# Shaping a nanobody against a Spo0A C-terminal domain-containing protein

The starting design is a 122-residue nanobody that sits mainly against the helices of a Bacillota target, a sporulation initiation factor Spo0A C-terminal domain-containing protein. Every structure and outcome here is computed, and none is measured.

Target: MDTAKAKKALKKLAKQKGISERAVRQEIEIAIQEAMKSPDPQAQAFWKSIPHKGEQPTPEEVITYIADMVKE

Starting binder: QVQLVESGGGVVQAGGSLRLSCAASGSTDRILRWAWYRQAPGNVRRLVAAIVPAIGFTNYEDSVRGRFTISRDNAENTVSLQMNSLKPEDTAIYYCNVRRAGSSSDRPEDSWGQGTQVTVSS

Numbering is sequential along each chain. Two of the binder's three recognition loops, CDR1 and CDR2, cover a hydrophobic patch formed by target Phe46, Ile66, Met69 and Val70. Binder Arg33 and Asn59 hydrogen-bond to the target backbone, while Arg99 in CDR3 forms a salt bridge with target Glu72. Each variant builds on the best design so far, the incumbent.

## D29S/L32G/A50L/N59G

Problem: What does D29S/L32G/A50L/N59G do across CDR1 and CDR2?

Solution: It is predicted to be tolerated, and the incumbent stays. The glycines give up packing against target Phe46 and hydrogen bonds to target Gln16 and Val70. The pose shifts, and new bonds from binder Arg33 and Arg99 to the target backbone may compensate.

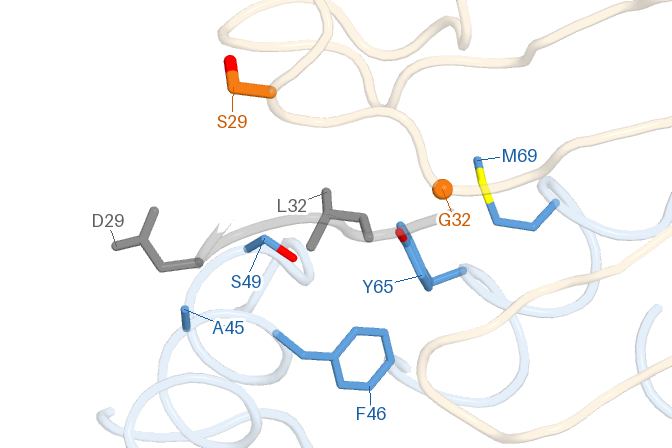
L32G and D29S (old side chains gray, new orange) near target Phe46 and Met69 (blue). Dashes in these pictures mark polar contacts in a single prediction; the discussion ignores those that don't recur across predictions.

## L32I/I55V/S103E

Problem: How does L32I/I55V/S103E, one edit per loop, fare?

Solution: Predicted affinity rises, making this the incumbent. Binder Ile32 lies against target Ala45, Phe46 and Met69, and binder Val55 against target Phe46, Trp47 and Ile66, perhaps a snugger fit. Binder Glu103 makes no lasting contact. Hydrogen bonds to target Gln42 appear, while the salt bridge disappears.

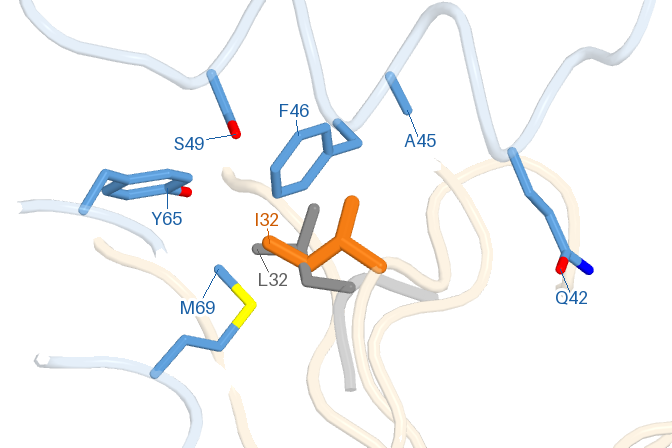
L32I beside target Ala45, Phe46 and Met69.

## D29F/R33Y/F57E

Problem: What happens when D29F/R33Y/F57E redistributes rings and charges?

Solution: Predicted affinity falls sharply, and no reliable pose emerges. Binder Arg33 may be missed at the target Met69 backbone, and glutamate probably suits hydrophobic target Ile66 poorly.

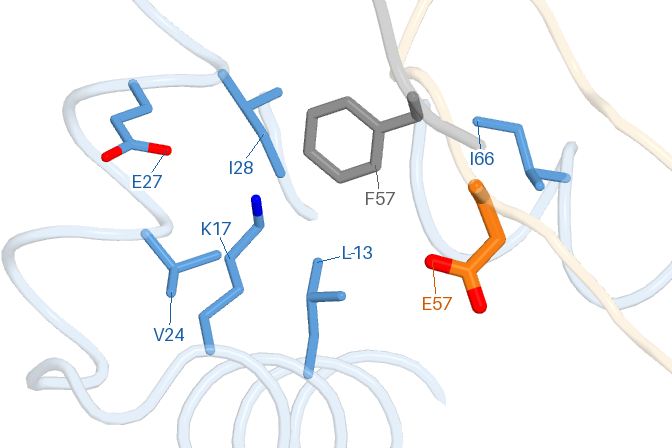
F57E near target Leu13, Lys17 and Ile66.

## R30F/R33W/V52F

Problem: And three aromatic rings, through R30F/R33W/V52F?

Solution: This is predicted to be severely damaging, with no dependable pose. The incumbent's Arg33 and Val52 both rest on target Met69, so two large rings may crowd it.

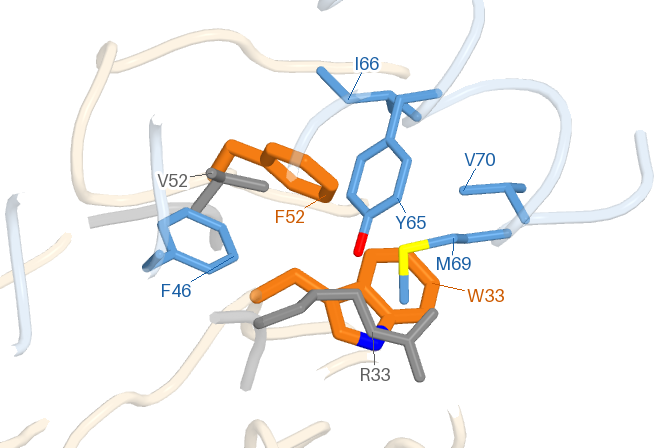
V52F and R33W around target Phe46 and Met69.

## I32L/F57V/R99K

Problem: Does I32L/F57V/R99K, which preserves charge, make a difference?

Solution: Predicted affinity holds steady, so the incumbent remains. Binder Leu32 and Val57 cover much the same surface as their predecessors. Binder Lys99 settles on target Met69, perhaps offsetting binder Val52's withdrawal from that residue and a lost backbone bond to target Gln42.

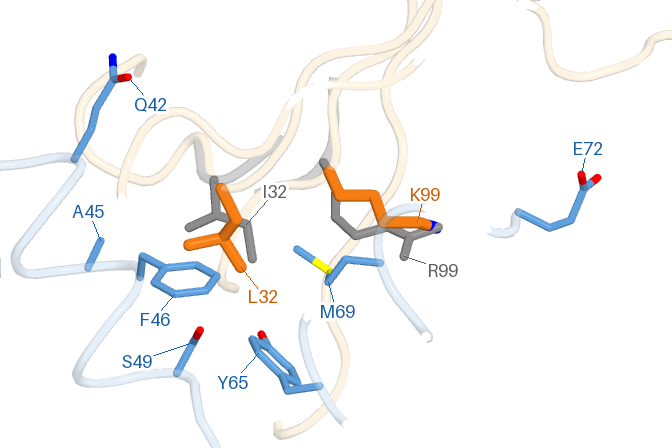
I32L and R99K near target Phe46 and Met69.

## R30N/F57V/P108V

Problem: What does that same valine do within R30N/F57V/P108V?

Solution: The combination is predicted to be strongly advantageous and becomes the incumbent. Contacts hardly explain why: binder Asn30 still grazes target Ala45, binder Val57 still meets target Ile66, and binder Val108 only brushes target Tyr65. No single edit can take the credit.

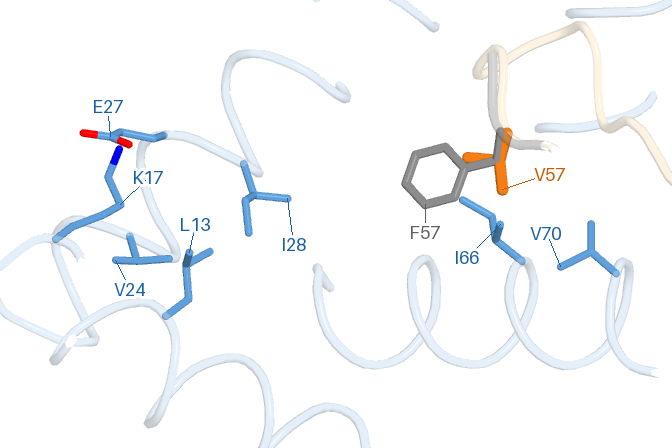
F57V beside target Ile66 and Val70.

## I31S/V55F/V108T

Problem: Where does I31S/V55F/V108T, adding two hydroxyls and a ring, lead?

Solution: Predicted affinity falls steeply. Binder Phe55 leaves target Trp47 and reaches target Ile28, Ala31 and Val62, while binder Ala54 and Asn77 lose contacts. The ring may displace CDR2; the other edits affect only glancing contacts.

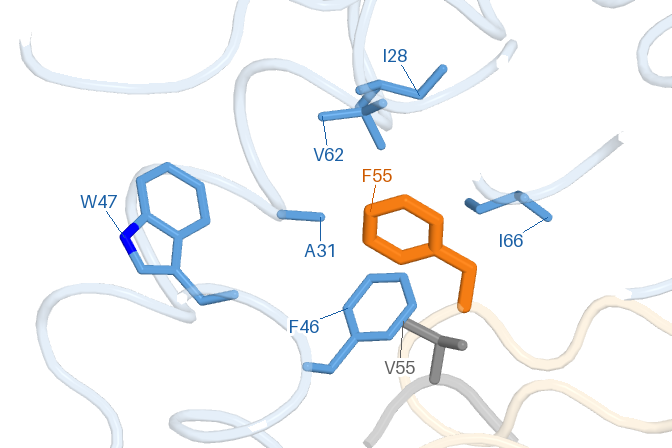
V55F among target Ile28, Phe46, Trp47 and Val62.

## D29E/N59F/D106N

Problem: How does the interface respond to D29E/N59F/D106N?

Solution: The edits are predicted to be highly damaging. Binder Glu29 keeps its backbone bond but leaves target Pro41. Binder Phe59 still touches target Val70, yet cannot replace asparagine's hydrogen bond to that backbone, a plausible cost.

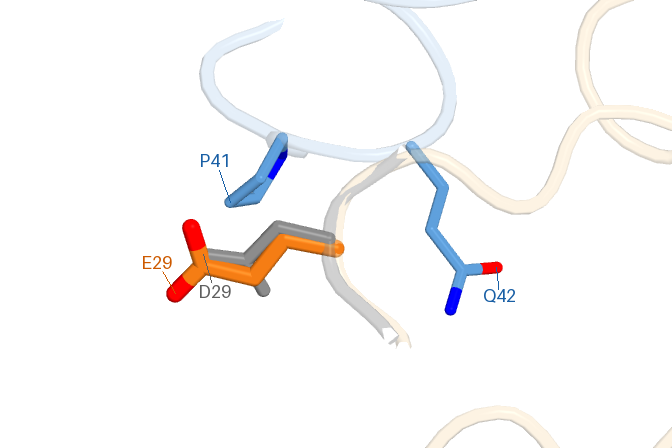
D29E beside target Pro41 and Gln42.

## T28P/R99Q/S105R

Problem: What follows from T28P in CDR1 with R99Q/S105R in CDR3?

Solution: Predicted affinity falls. Binder Pro28 preserves the bond to target Gln42, and binder Arg105 gains packing against target Pro51. However, the shorter binder Gln99 scarcely reaches target Met69, which may outweigh that gain.

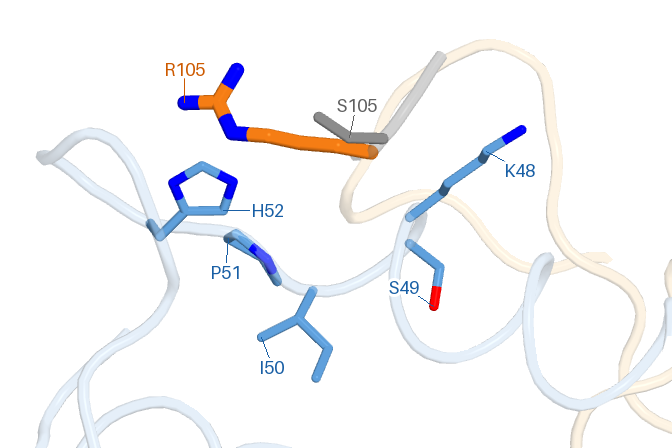
S105R near target Lys48, Ser49 and Pro51.

## I32S/R33L/N59L

Problem: What if I32S/R33L/N59L swaps polar and nonpolar character?

Solution: Predicted affinity falls greatly, leaving no trustworthy pose. Serine presumably covers target Phe46 poorly, and leucine side chains cannot hydrogen-bond to the backbone of target Met69 and Val70.

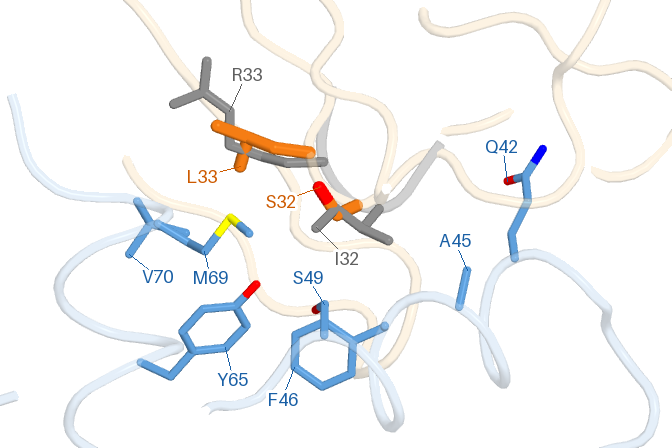
I32S and R33L laid onto the earlier pose, near target Phe46 and Met69.

## D29L/N30I/I31T

Problem: How does D29L/N30I/I31T, rewriting a stretch of CDR1, turn out?

Solution: It is predicted to be severely damaging. Binder Ile30 and Thr31 engage target Gln42, but the bonds to it from binder positions 28, 29 and 77 vanish, as does packing against target Pro41. The new contacts seem a poor substitute.

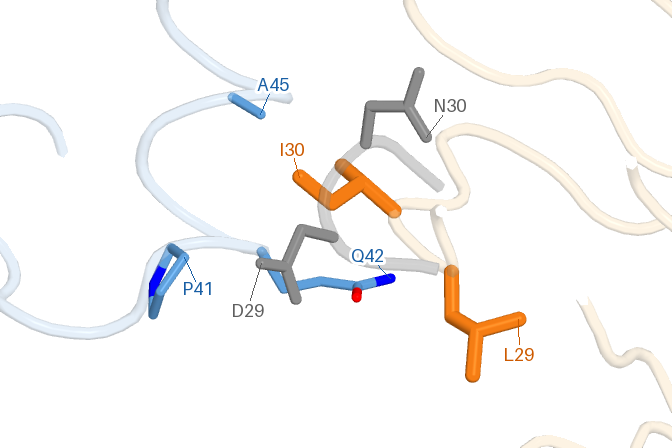
N30I and D29L beside target Pro41, Gln42 and Ala45.

## A54M/R99Y/D106L

Problem: What does extra hydrophobic surface from A54M/R99Y/D106L bring?

Solution: Predicted affinity falls sharply, and the pose changes. Where binder Ala54 fits against target Ala43 and Phe46, methionine instead meets target Ile28 and Ile63, suggesting it outgrows the original site. Binder Tyr99 and Leu106 also find new contacts.

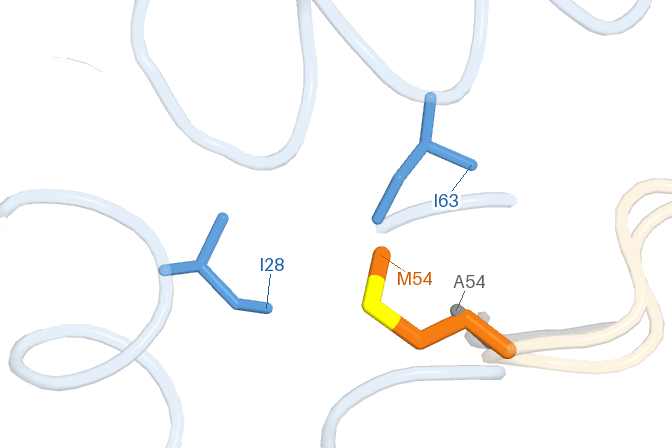
A54M near target Ile28 and Ile63, with the old binder laid onto the new pose.

## I31L/V55A/S105N

Problem: What about I31L/V55A/S105N, which trims a CDR2 side chain?

Solution: This is predicted to be damaging. Binder Ala55 retains target Phe46 and Ile66 but loses Trp47, so it may underfill the site. The other edits sit at the interface's fringe.

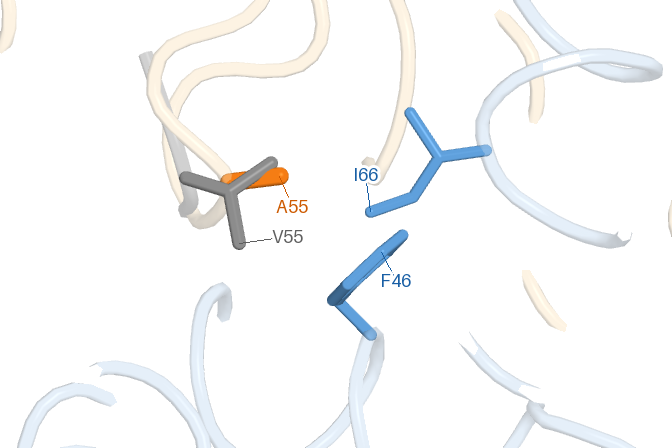
V55A near target Phe46 and Ile66, with the old binder laid onto the new pose.

## W34Y/R99K/A101L/D110A

Problem: How does W34Y in CDR1 combine with R99K/A101L/D110A in CDR3?

Solution: Predicted affinity rises, and all four edits enter the incumbent. Binder Tyr34 hydrogen-bonds to target Gln42, while binder Lys99 and Arg33 bond to the backbone of target Glu72. Binder Leu101 covers target Ala45, Lys48 and Ser49, a surface alanine merely skims. Any of these may contribute; binder Ala110 makes no stable contact.

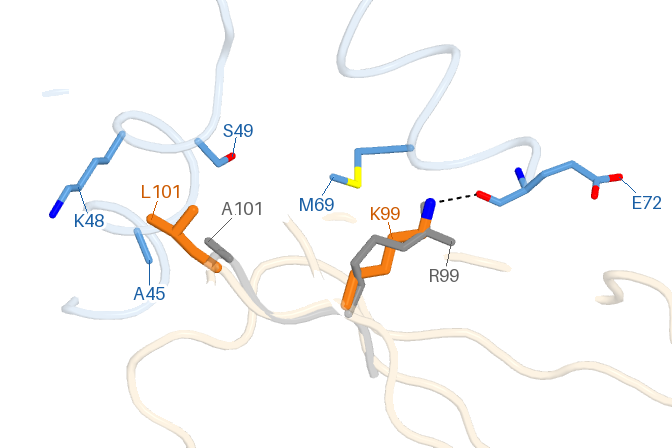
A101L and R99K near target Ala45, Lys48, Ser49 and Glu72.

## T28S/D29L/N59L/L101N

Problem: What does T28S/D29L/N59L/L101N do across all three loops?

Solution: It is predicted to be highly damaging, and the pose is uncertain. Likely costs include binder Asn59's bond to target Val70 and the packing of binder Asp29 and Leu101.

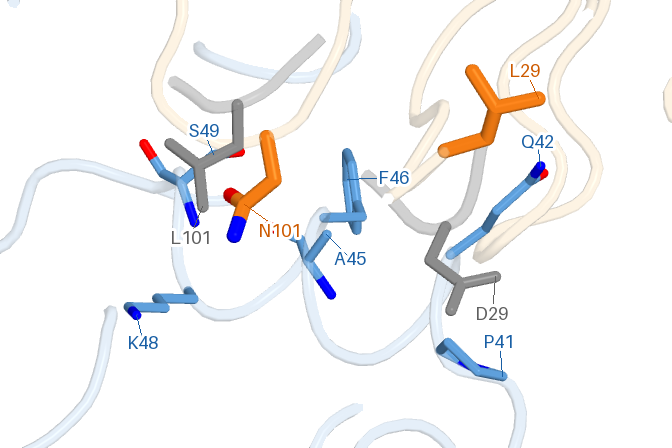
L101N and D29L laid onto the earlier pose, near target Pro41, Gln42 and Lys48.

## D29L/R33L/A54S

Problem: What results when D29L/R33L/A54S removes two CDR1 charges?

Solution: Predicted affinity falls steeply. Binder Ser54 keeps alanine's contacts and both leucines touch the target, but their positions lose bonds to the backbone of target Gln42, Met69 and Glu72. New framework contacts apparently cannot compensate.

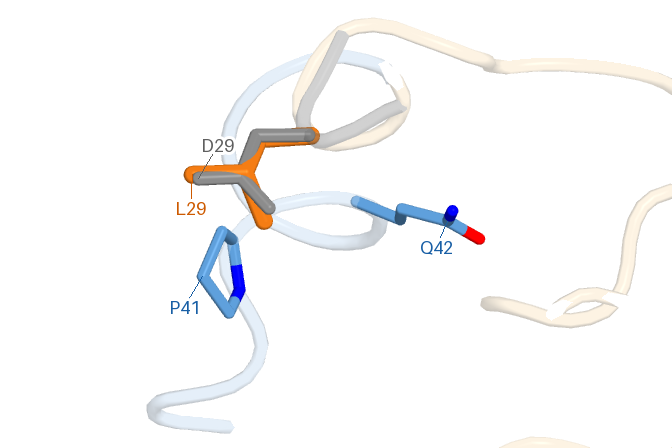
D29L near target Pro41 and Gln42, with the old binder laid onto the new pose.

## D29N/I31V/I32F

Problem: How does CDR1 take D29N/I31V/I32F?

Solution: The variant is predicted to be damaging. Binder Asn29 preserves aspartate's contacts, binder Val31 loosens against target Gln42, and binder Phe32 adds target Ser49. These contacts offer no clear explanation.

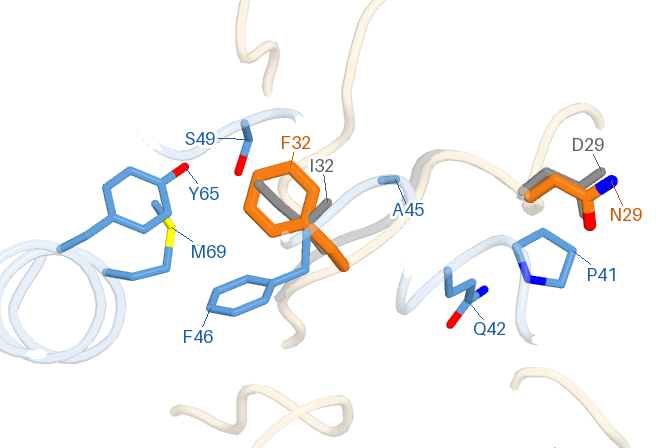
I32F and D29N near target Gln42, Phe46 and Ser49.

## N30S/Y34D/V52F

Problem: What comes of N30S/Y34D/V52F, removing one ring and adding another?

Solution: Predicted affinity falls greatly. Binder Ser30 changes little, but binder Asp34 loses tyrosine's bond to target Gln42. Binder Phe52 leaves target Phe46 for Ile66 and Val70, perhaps crowding binder Ala50 away from the latter.

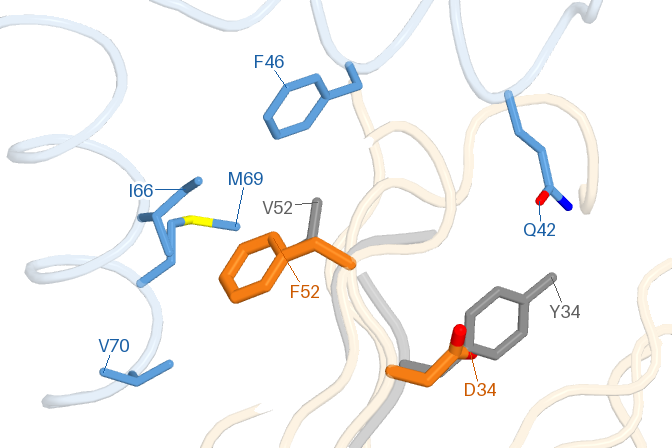
V52F and Y34D near target Gln42, Phe46 and Val70.

## What this target wants from a binder

The best design carries R30N/L32I/W34Y/I55V/F57V/R99K/A101L/S103E/P108V/D110A. Its predicted affinity is far above that of the start, and its interface is modelled with confidence.

Final binder: QVQLVESGGGVVQAGGSLRLSCAASGSTDNIIRYAWYRQAPGNVRRLVAAIVPAVGVTNYEDSVRGRFTISRDNAENTVSLQMNSLKPEDTAIYYCNVKRLGESSDRVEASWGQGTQVTVSS

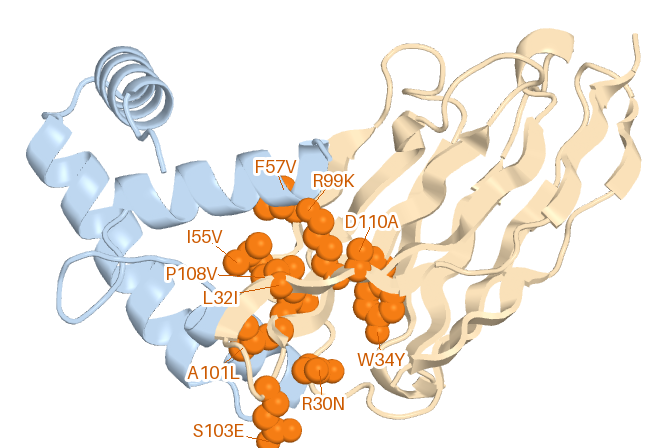
The final complex, with the target pale blue, the binder pale orange and side chains changed from the start as orange spheres.

The predictions favor compact hydrophobic side chains over target Phe46, Ile66, Met69 and Val70: binder Ile32, Ala50, Val52, Ala54, Val55 and Val57. Binder Leu101 extends that cover toward target Lys48 and Ser49.

Around this core they favor hydrogen bonds. Binder Arg33, Asn59 and Lys99 supply donors to the target's C-terminal backbone. Target Gln42 is held by binder Tyr34 and Asn77 and by the backbone of binder Thr28 and Asp29. The starting salt bridge appears dispensable.

The predictions argue against bulk at binder positions 52, 54 and 55, alanine at 55, hydrophobic replacements for Arg33 or Asn59, and leucine at 29. Because every variant combines several edits, these preferences remain inferences about the individual positions.